# Substitutions in a minibinder against a VRR-NUC domain-containing protein

Target, a VRR-NUC domain-containing protein: MKIPPTIPLYGDPNWRGKCPRETVEQVSFVNKIRMDYPDTWGRLLVHIRNEDGSASARQVNRLKMEGLTTGASDIQIPGNPGFVCEMKRLDHTQSTISDDQVKYLIAAQDAGAFACIALGAVGAWTAFEDWLTVQNG

Starting minibinder: SDEEERAEVKLYLKAAQVLGKWVARALQLEARNRGRGGDPEFARKFRKFKEHIAARIERLLSQMKDLEGPGFEAVKAILRTLLAIAQQ

Structure prediction before any mutation:
Amino acid sequence: MKIPPTIPLYGDPNWRGKCPRETVEQVSFVNKIRMDYPDTWGRLLVHIRNEDGSASARQVNRLKMEGLTTGASDIQIPGNPGFVCEMKRLDHTQSTISDDQVKYLIAAQDAGAFACIALGAVGAWTAFEDWLTVQNG
Amino acid sequence: SDEEERAEVKLYLKAAQVLGKWVARALQLEARNRGRGGDPEFARKFRKFKEHIAARIERLLSQMKDLEGPGFEAVKAILRTLLAIAQQ
Repeated sequence: MKIPPTIPLYGDPNWRGKCPRETVEQVSFVNKIRMDYPDTWGRLLVHIRNEDGSASARQVNRLKMEGLTTGASDIQIPGNPGFVCEMKRLDHTQSTISDDQVKYLIAAQDAGAFACIALGAVGAWTAFEDWLTVQNG
Repeated sequence: SDEEERAEVKLYLKAAQVLGKWVARALQLEARNRGRGGDPEFARKFRKFKEHIAARIERLLSQMKDLEGPGFEAVKAILRTLLAIAQQ
């Protein structure tokens, strides 16, 4: 997996095997945050939808004019710093990371965010716990 | 090429700067909590945070193992200093 050295990776990059799709992992992570923090981080967590495979070029252009950012990370939580997490499958060889996703993570990091790549919901949870330490300390 | 090498050195230097901010944050958290006695939940999370910083520094040094030249050696020296701080 091609990752810039500035962006932390949470999870085991050497793990291989049958594993859930990214969307299943995202749901698992979101559900856990909402269950554990229903009135705080669960309220603030947003899922960024940046792809619509059925959209025409004209529709994509309109969405961009309205503020859609290609490559924006899937999971974001406002905070000081903000949490910006690009989630991938547990076995990273069954996922891809696009140049736009890498550019977004770098830009978020440059702006002061806690920007990371997470392998599976477990990786995302580990990243979230590190982020909580920075928030609550 | 020299241009490509300089760009790569800059990228690793930026990674070291990011890790430096995290180490500085860890020192701030440690100082802030010194006079409040032990909150065991915070202590466990803080220890994990320091361990994750150290592991990330070690992974970065490993990635740079075969990168030679004065720019890369300067970055490695910075990283080794940060690692020593994070592990105390």

All structures and binding effects described here were predicted by computer, and none was measured in a laboratory.

## Arg25Leu and Leu60Lys

Together, Arg25Leu and Leu60Lys made the modelled interaction much weaker. In the starting binder, Arg25 on helix 1 hydrogen-bonded to the backbone of target Val134, and Leu60 on helix 2 lay against target Pro5. Leucine's side chain cannot form that bond, and charged lysine may suit a proline ring poorly. The variant could not be placed reliably, so the cause stayed uncertain, and the start remained the running best.

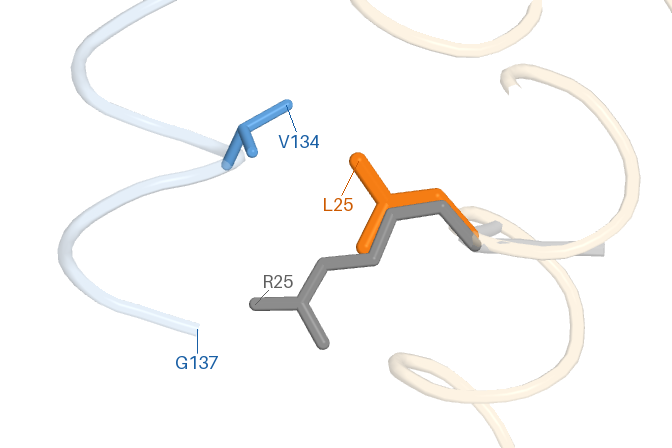
Arg25Leu laid onto the earlier pose, with the old side chain gray, the new one orange and target Val134 and Gly137 blue. In every panel, a dashed line is a polar contact in that particular model; the discussion ignores those that don't recur across predictions.

## Arg32Gln and Phe46Ile

The pairing of Arg32Gln with Phe46Ile was expected to help greatly. Binder Arg32 had hydrogen-bonded to the backbone of target Gly137, a residue the shorter glutamine only grazed. On helix 2, position 46 just brushed target Thr133 with either side chain. These contacts did not explain the gain. Both substitutions entered the running best.

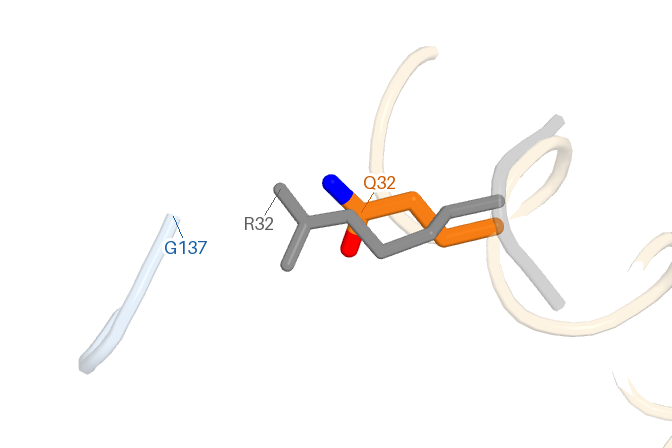
Arg32Gln beside target Gly137.

## Trp22Arg and Leu60Val

With Trp22Arg and Leu60Val, the modelled interaction weakened sharply. Binder Trp22 had rested against target Phe114 and Val134, whereas arginine only skimmed target Ala113 and Phe114. Valine, shorter than leucine, scarcely reached target Pro5. Lost nonpolar contact at either site could account for the result, and neither substitution was kept.

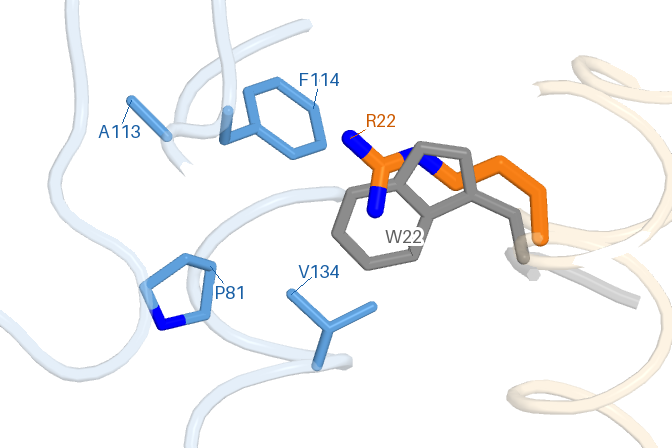
Trp22Arg among target Pro81, Ala113, Phe114 and Val134.

## Lys14Met and Leu29Phe

Lys14Met and Leu29Phe, both on helix 1, were expected to hurt badly as a pair. Binder Lys14 had touched target Thr6 and formed a salt bridge with target Asp110, while binder Leu29 sat against target Thr133 and Val134. Methionine offers neither a charge nor a hydrogen-bond donor, and phenylalanine may have been too bulky, but there was no dependable model of the complex to check either idea. The running best stood.

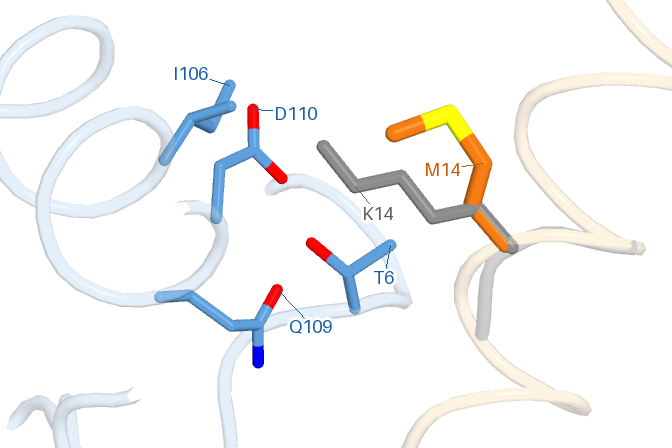
Lys14Met laid onto the earlier pose, near target Thr6, Ile106, Gln109 and Asp110.

## Leu11Glu and Lys14Gly

The modelled interaction got weaker with Leu11Glu and Lys14Gly, and the variant was dropped. Glutamate still lay against target Pro5, as leucine had. Glycine, having no side chain, lost the salt bridge to target Asp110 and most of the contact with target Thr6. That made binder position 14 the likelier cause, although it was not changed alone.

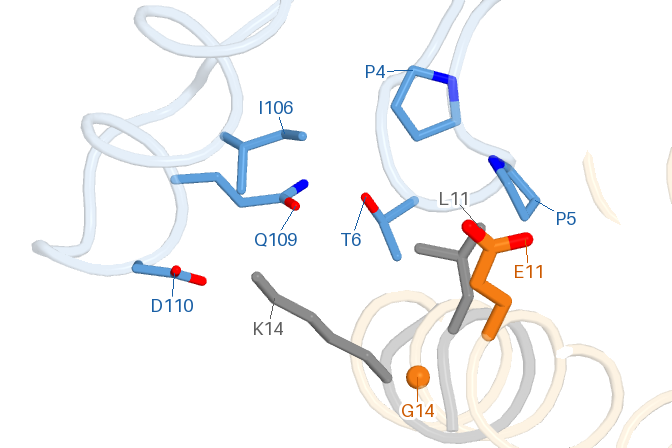
Leu11Glu and Lys14Gly with nearby target residues, including Pro5, Thr6 and Asp110.

## Trp22Val and Phe49Val

Combining Trp22Val with Phe49Val left the modelled interaction far weaker. In the running best, Trp22 covered target Phe114 and Val134, and the binder's Phe49 met target Asp130 and Val134 from helix 2. Small valines probably could not fill the space left by the aromatic rings, though the variant's position on the target was too uncertain to tell. It was set aside.

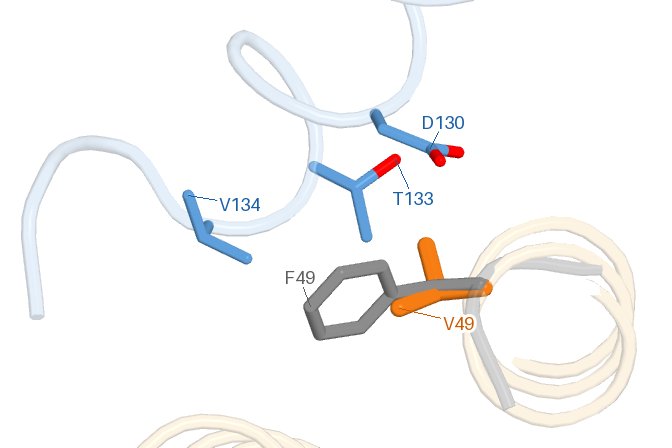
Phe49Val laid onto the earlier pose, facing target Asp130, Thr133 and Val134.

## Leu29Thr and Lys45His

Introducing Leu29Thr and Lys45His was expected to hurt severely, so neither was retained. Binder Leu29 had fitted against target Thr133 and Val134, while binder Lys45 made only glancing contact with that threonine. No trustworthy arrangement emerged for the variant. Both a larger and a smaller, more polar residue at position 29 had now accompanied large predicted losses, suggesting a preference for leucine, though each came with another substitution.

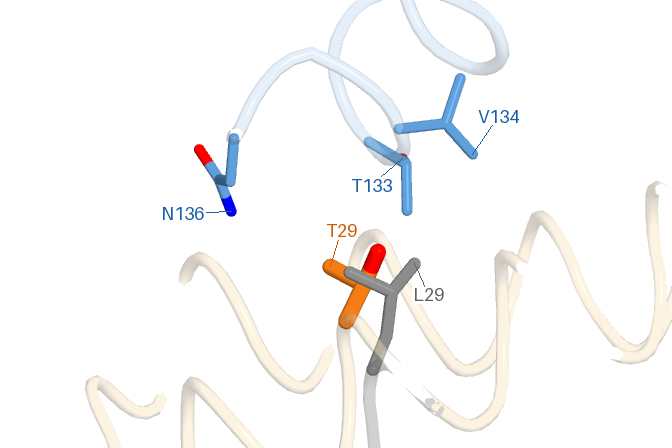
Leu29Thr near target Thr133, Val134 and Asn136.

## Gln32Arg and Arg56Asn

Gln32Arg and Arg56Asn together made the modelled interaction much stronger. The restored binder Arg32 found no lasting partner. On helix 2, Arg56 had leaned on target Pro8; asparagine kept that contact, reached target Leu9 and hydrogen-bonded to its backbone. Elsewhere, binder Leu11, Val18 and Trp22 gained contacts with target Thr6, Pro8 and Tyr10, respectively.

A short amide is well suited to bonding with exposed backbone, and it may have let the helices settle closer to this target loop. The contacts thus pointed toward Asn56, although its effect was not isolated. The variant became the running best, with both substitutions carried forward.

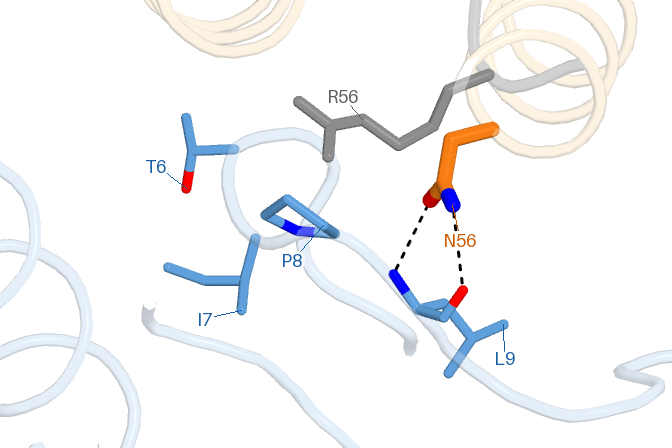
Arg56Asn alongside target Thr6, Ile7, Pro8 and Leu9.

## Leu11Val and Arg36Lys

Leu11Val with Arg36Lys left the modelled interaction about the same. Leucine had spanned target Pro5 and Thr6, while the smaller valine held only the proline. Binder Arg36 had hardly reached target Gly137, so little was probably lost when lysine made no persistent contact. The running best was unchanged.

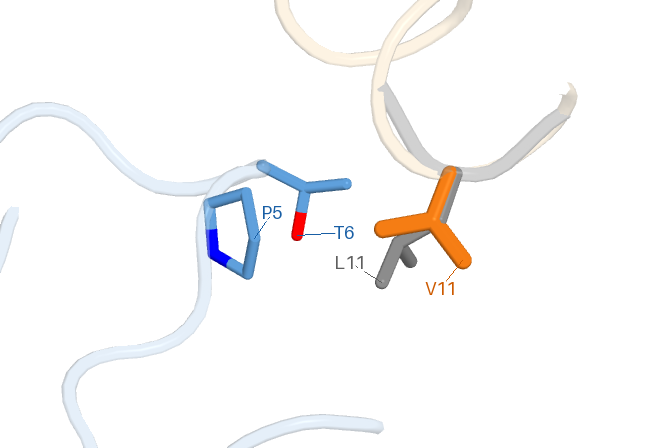
Leu11Val next to target Pro5 and Thr6.

## Arg25Leu and His52Arg

Arg25Leu plus His52Arg was expected neither to help nor to hurt, and was not adopted. Leucine stayed against target Val134 without arginine's backbone hydrogen bond. Binder Arg52 preserved histidine's contacts with target Tyr10 and Thr126 and replaced its hydrogen bond to target Asp130 with a salt bridge, plausibly an even trade. Tolerance of Arg25Leu here cast suspicion on Leu60Lys in the first variant, although the surrounding design differed.

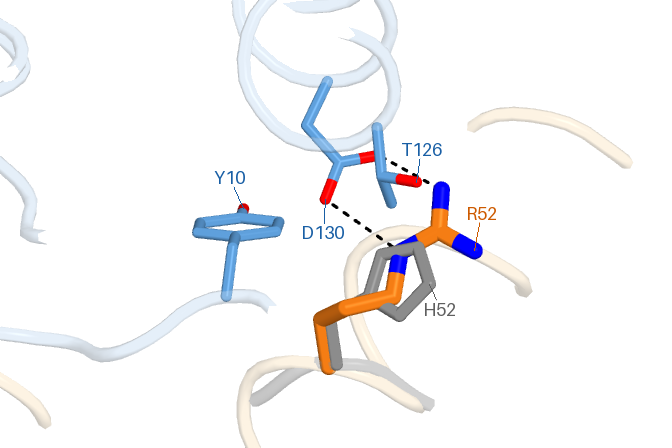
His52Arg with target Tyr10, Thr126 and Asp130.

## Leu11Phe and Arg25Gly

The modelled interaction held steady under Leu11Phe and Arg25Gly. Phenylalanine touched target Pro5 and Thr6 more lightly than leucine had, and glycine gave up arginine's hold on target Val134. New contacts from binder Phe42 to target Gly137 and from binder Phe49 to target Phe114 may have compensated. Neither original side chain appeared essential, but both stayed in the running best.

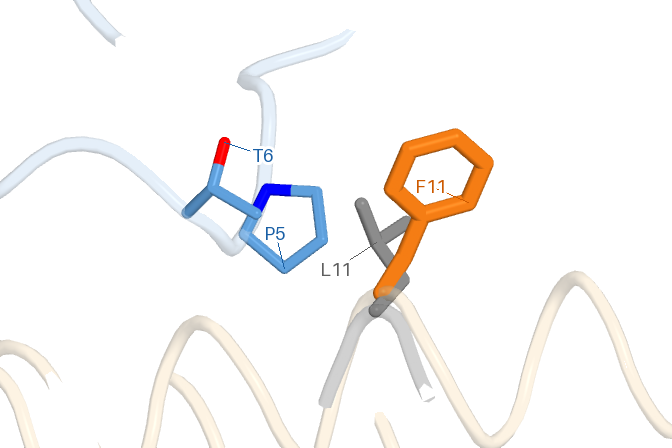
Leu11Phe beside target Pro5 and Thr6.

## Leu11Glu and His52Ser

Leu11Glu and His52Ser were expected to make little difference, and were not carried forward. Glutamate kept contact with target Pro5 but not Thr6. Serine covered less surface than histidine, yet still touched target Tyr10 and hydrogen-bonded to target Asp130, while binder Lys48 gained a salt bridge with target Glu129. At binder position 52, a polar link to the aspartate may have mattered more than size.

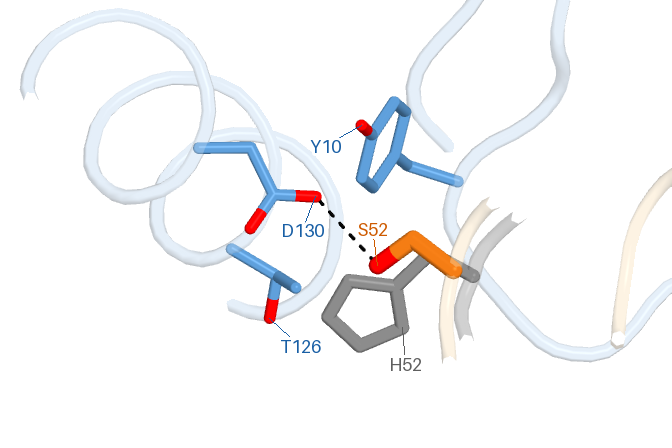
His52Ser facing target Tyr10, Thr126 and Asp130.

## Val18Ala and Lys45Gly

Trimming side chains with Val18Ala and Lys45Gly scarcely altered the modelled interaction. Binder Val18 had nestled against target Pro8 and Gln109, whereas alanine only brushed target Thr6 and Gln109. Glycine lost most of lysine's contact with target Thr133. These contacts apparently contributed little, and the running best stayed as it was.

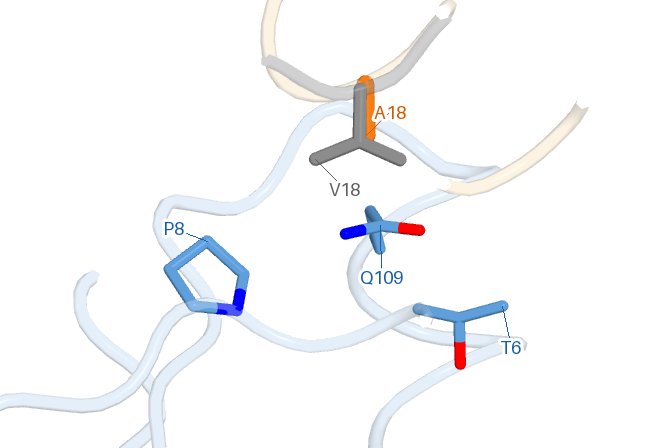
Val18Ala near target Thr6, Pro8 and Gln109.

## Ile46Tyr and Asn56Val

A far weaker modelled interaction followed Ile46Tyr and Asn56Val, and both were discarded. Tyrosine made fuller contact with target Thr133 than isoleucine had. Valine still met target Pro8 but lost target Leu9, including the backbone hydrogen bond, which its nonpolar side chain cannot form. Binder Ala15, Val18 and Phe42 also lost contacts with target Pro5, Pro8 and Thr133, respectively. This fitted an important role for Asn56, but the return of an aromatic ring to binder position 46 could also have been costly.

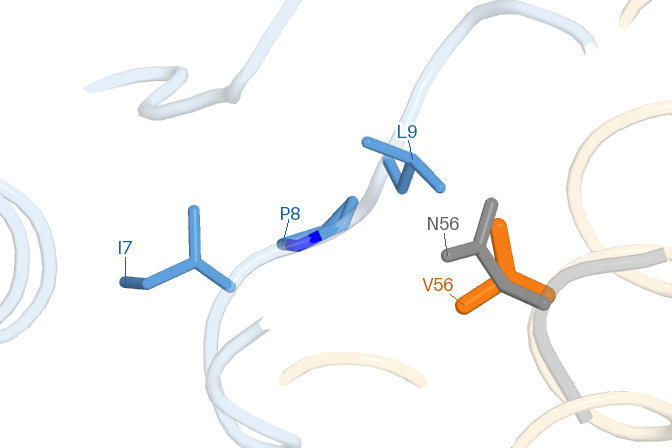
Asn56Val alongside target Ile7, Pro8 and Leu9.

## Ala15Gln and His52Gln

The combination of Ala15Gln and His52Gln was expected to hurt, leaving the running best in place. Binder Gln15 added target Ile7 to alanine's contacts with Pro5 and Thr6, but binder Leu11 came away from that proline and binder Lys14 from that threonine. The longer side chain may have pushed its neighbors off the loop. Binder Gln52 retained target Tyr10 and Thr126 but lost the hydrogen bond to target Asp130, so either substitution could have been responsible.

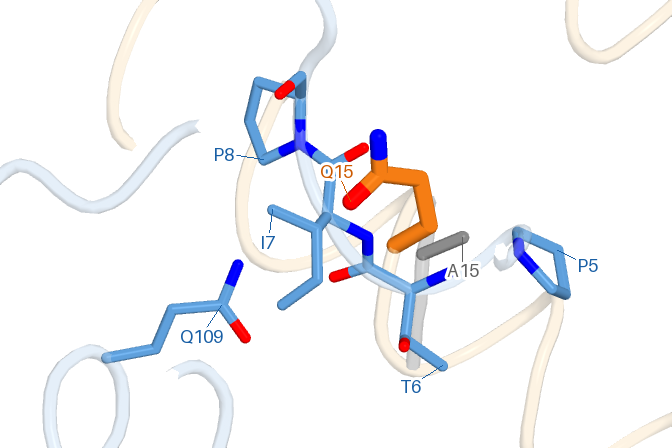
Ala15Gln among target Pro5, Thr6, Ile7, Pro8 and Gln109.

## Lys14Tyr and Arg25Tyr

With Lys14Tyr and Arg25Tyr, the modelled interaction was essentially unchanged, and neither was kept. Binder Tyr14 lay against target Thr6 and Ile106 and hydrogen-bonded to target Gln109 and Asp110, which may have made up for lysine's salt bridge. Binder Tyr25 rested on target Val134 without arginine's backbone bond, again suggesting that this bond was dispensable.

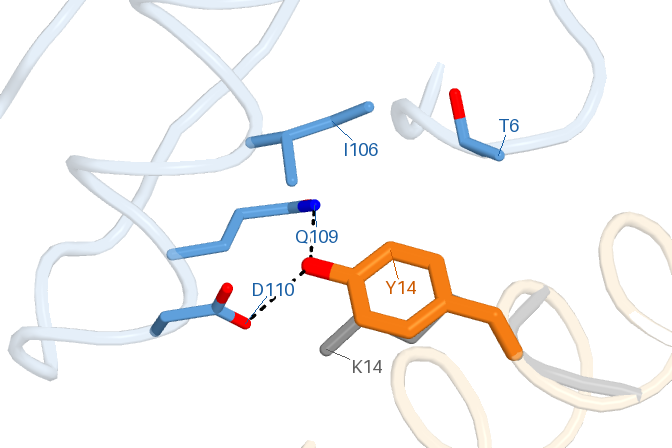
Lys14Tyr with target Thr6, Ile106, Gln109 and Asp110.

## The best design

The best design overall came from the Gln32Arg and Arg56Asn variant: SDEEERAEVKLYLKAAQVLGKWVARALQLEARNRGRGGDPEFARKIRKFKEHIAANIERLLSQMKDLEGPGFEAVKAILRTLLAIAQQ

Because position 32 had returned to arginine, it differed from the start only by Phe46Ile and Arg56Asn. Its modelled interaction was far stronger than the starting design's, and its interface was predicted with confidence.

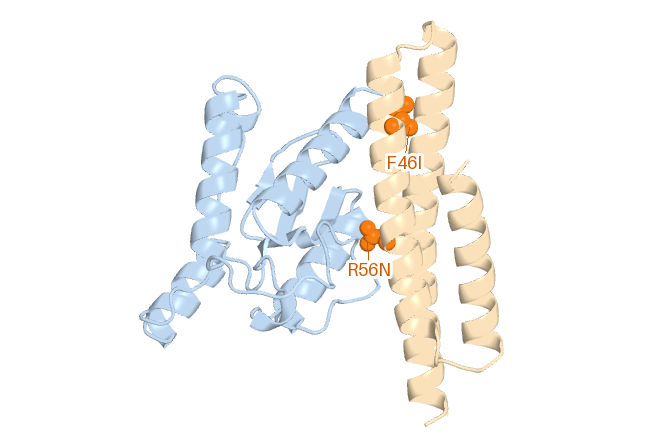
The final complex, with the target pale blue, the binder pale orange and the side chains from Phe46Ile and Arg56Asn as orange spheres.

## What this target wants from a binder

The predictions favored a close fit along the target loop from Pro5 to Tyr10. On the binder, that meant asparagine at 56 to bond with the backbone of target Leu9, a small residue at 15 and leucine at 60. Around target Phe114, Thr133 and Val134, they favored the binder's aromatic Trp22 and Phe49 and aliphatic Leu29, with isoleucine rather than a ring at 46.

They also favored polar partners for the target's aspartates: lysine or tyrosine at binder position 14 for Asp110, and histidine, arginine or serine at binder position 52 for Asp130. Binder positions 11 and 25 accepted varied side chains in the best design, and 18 and 45 tolerated smaller ones.

Since substitutions came in pairs, each preference remained an inference. The predictions argued against shrinking the aromatic residues at binder positions 22 and 49, placing a positive charge at 22 or 60, enlarging 15, replacing leucine at 29 or 60, and removing the polar links made by 14, 52 and 56.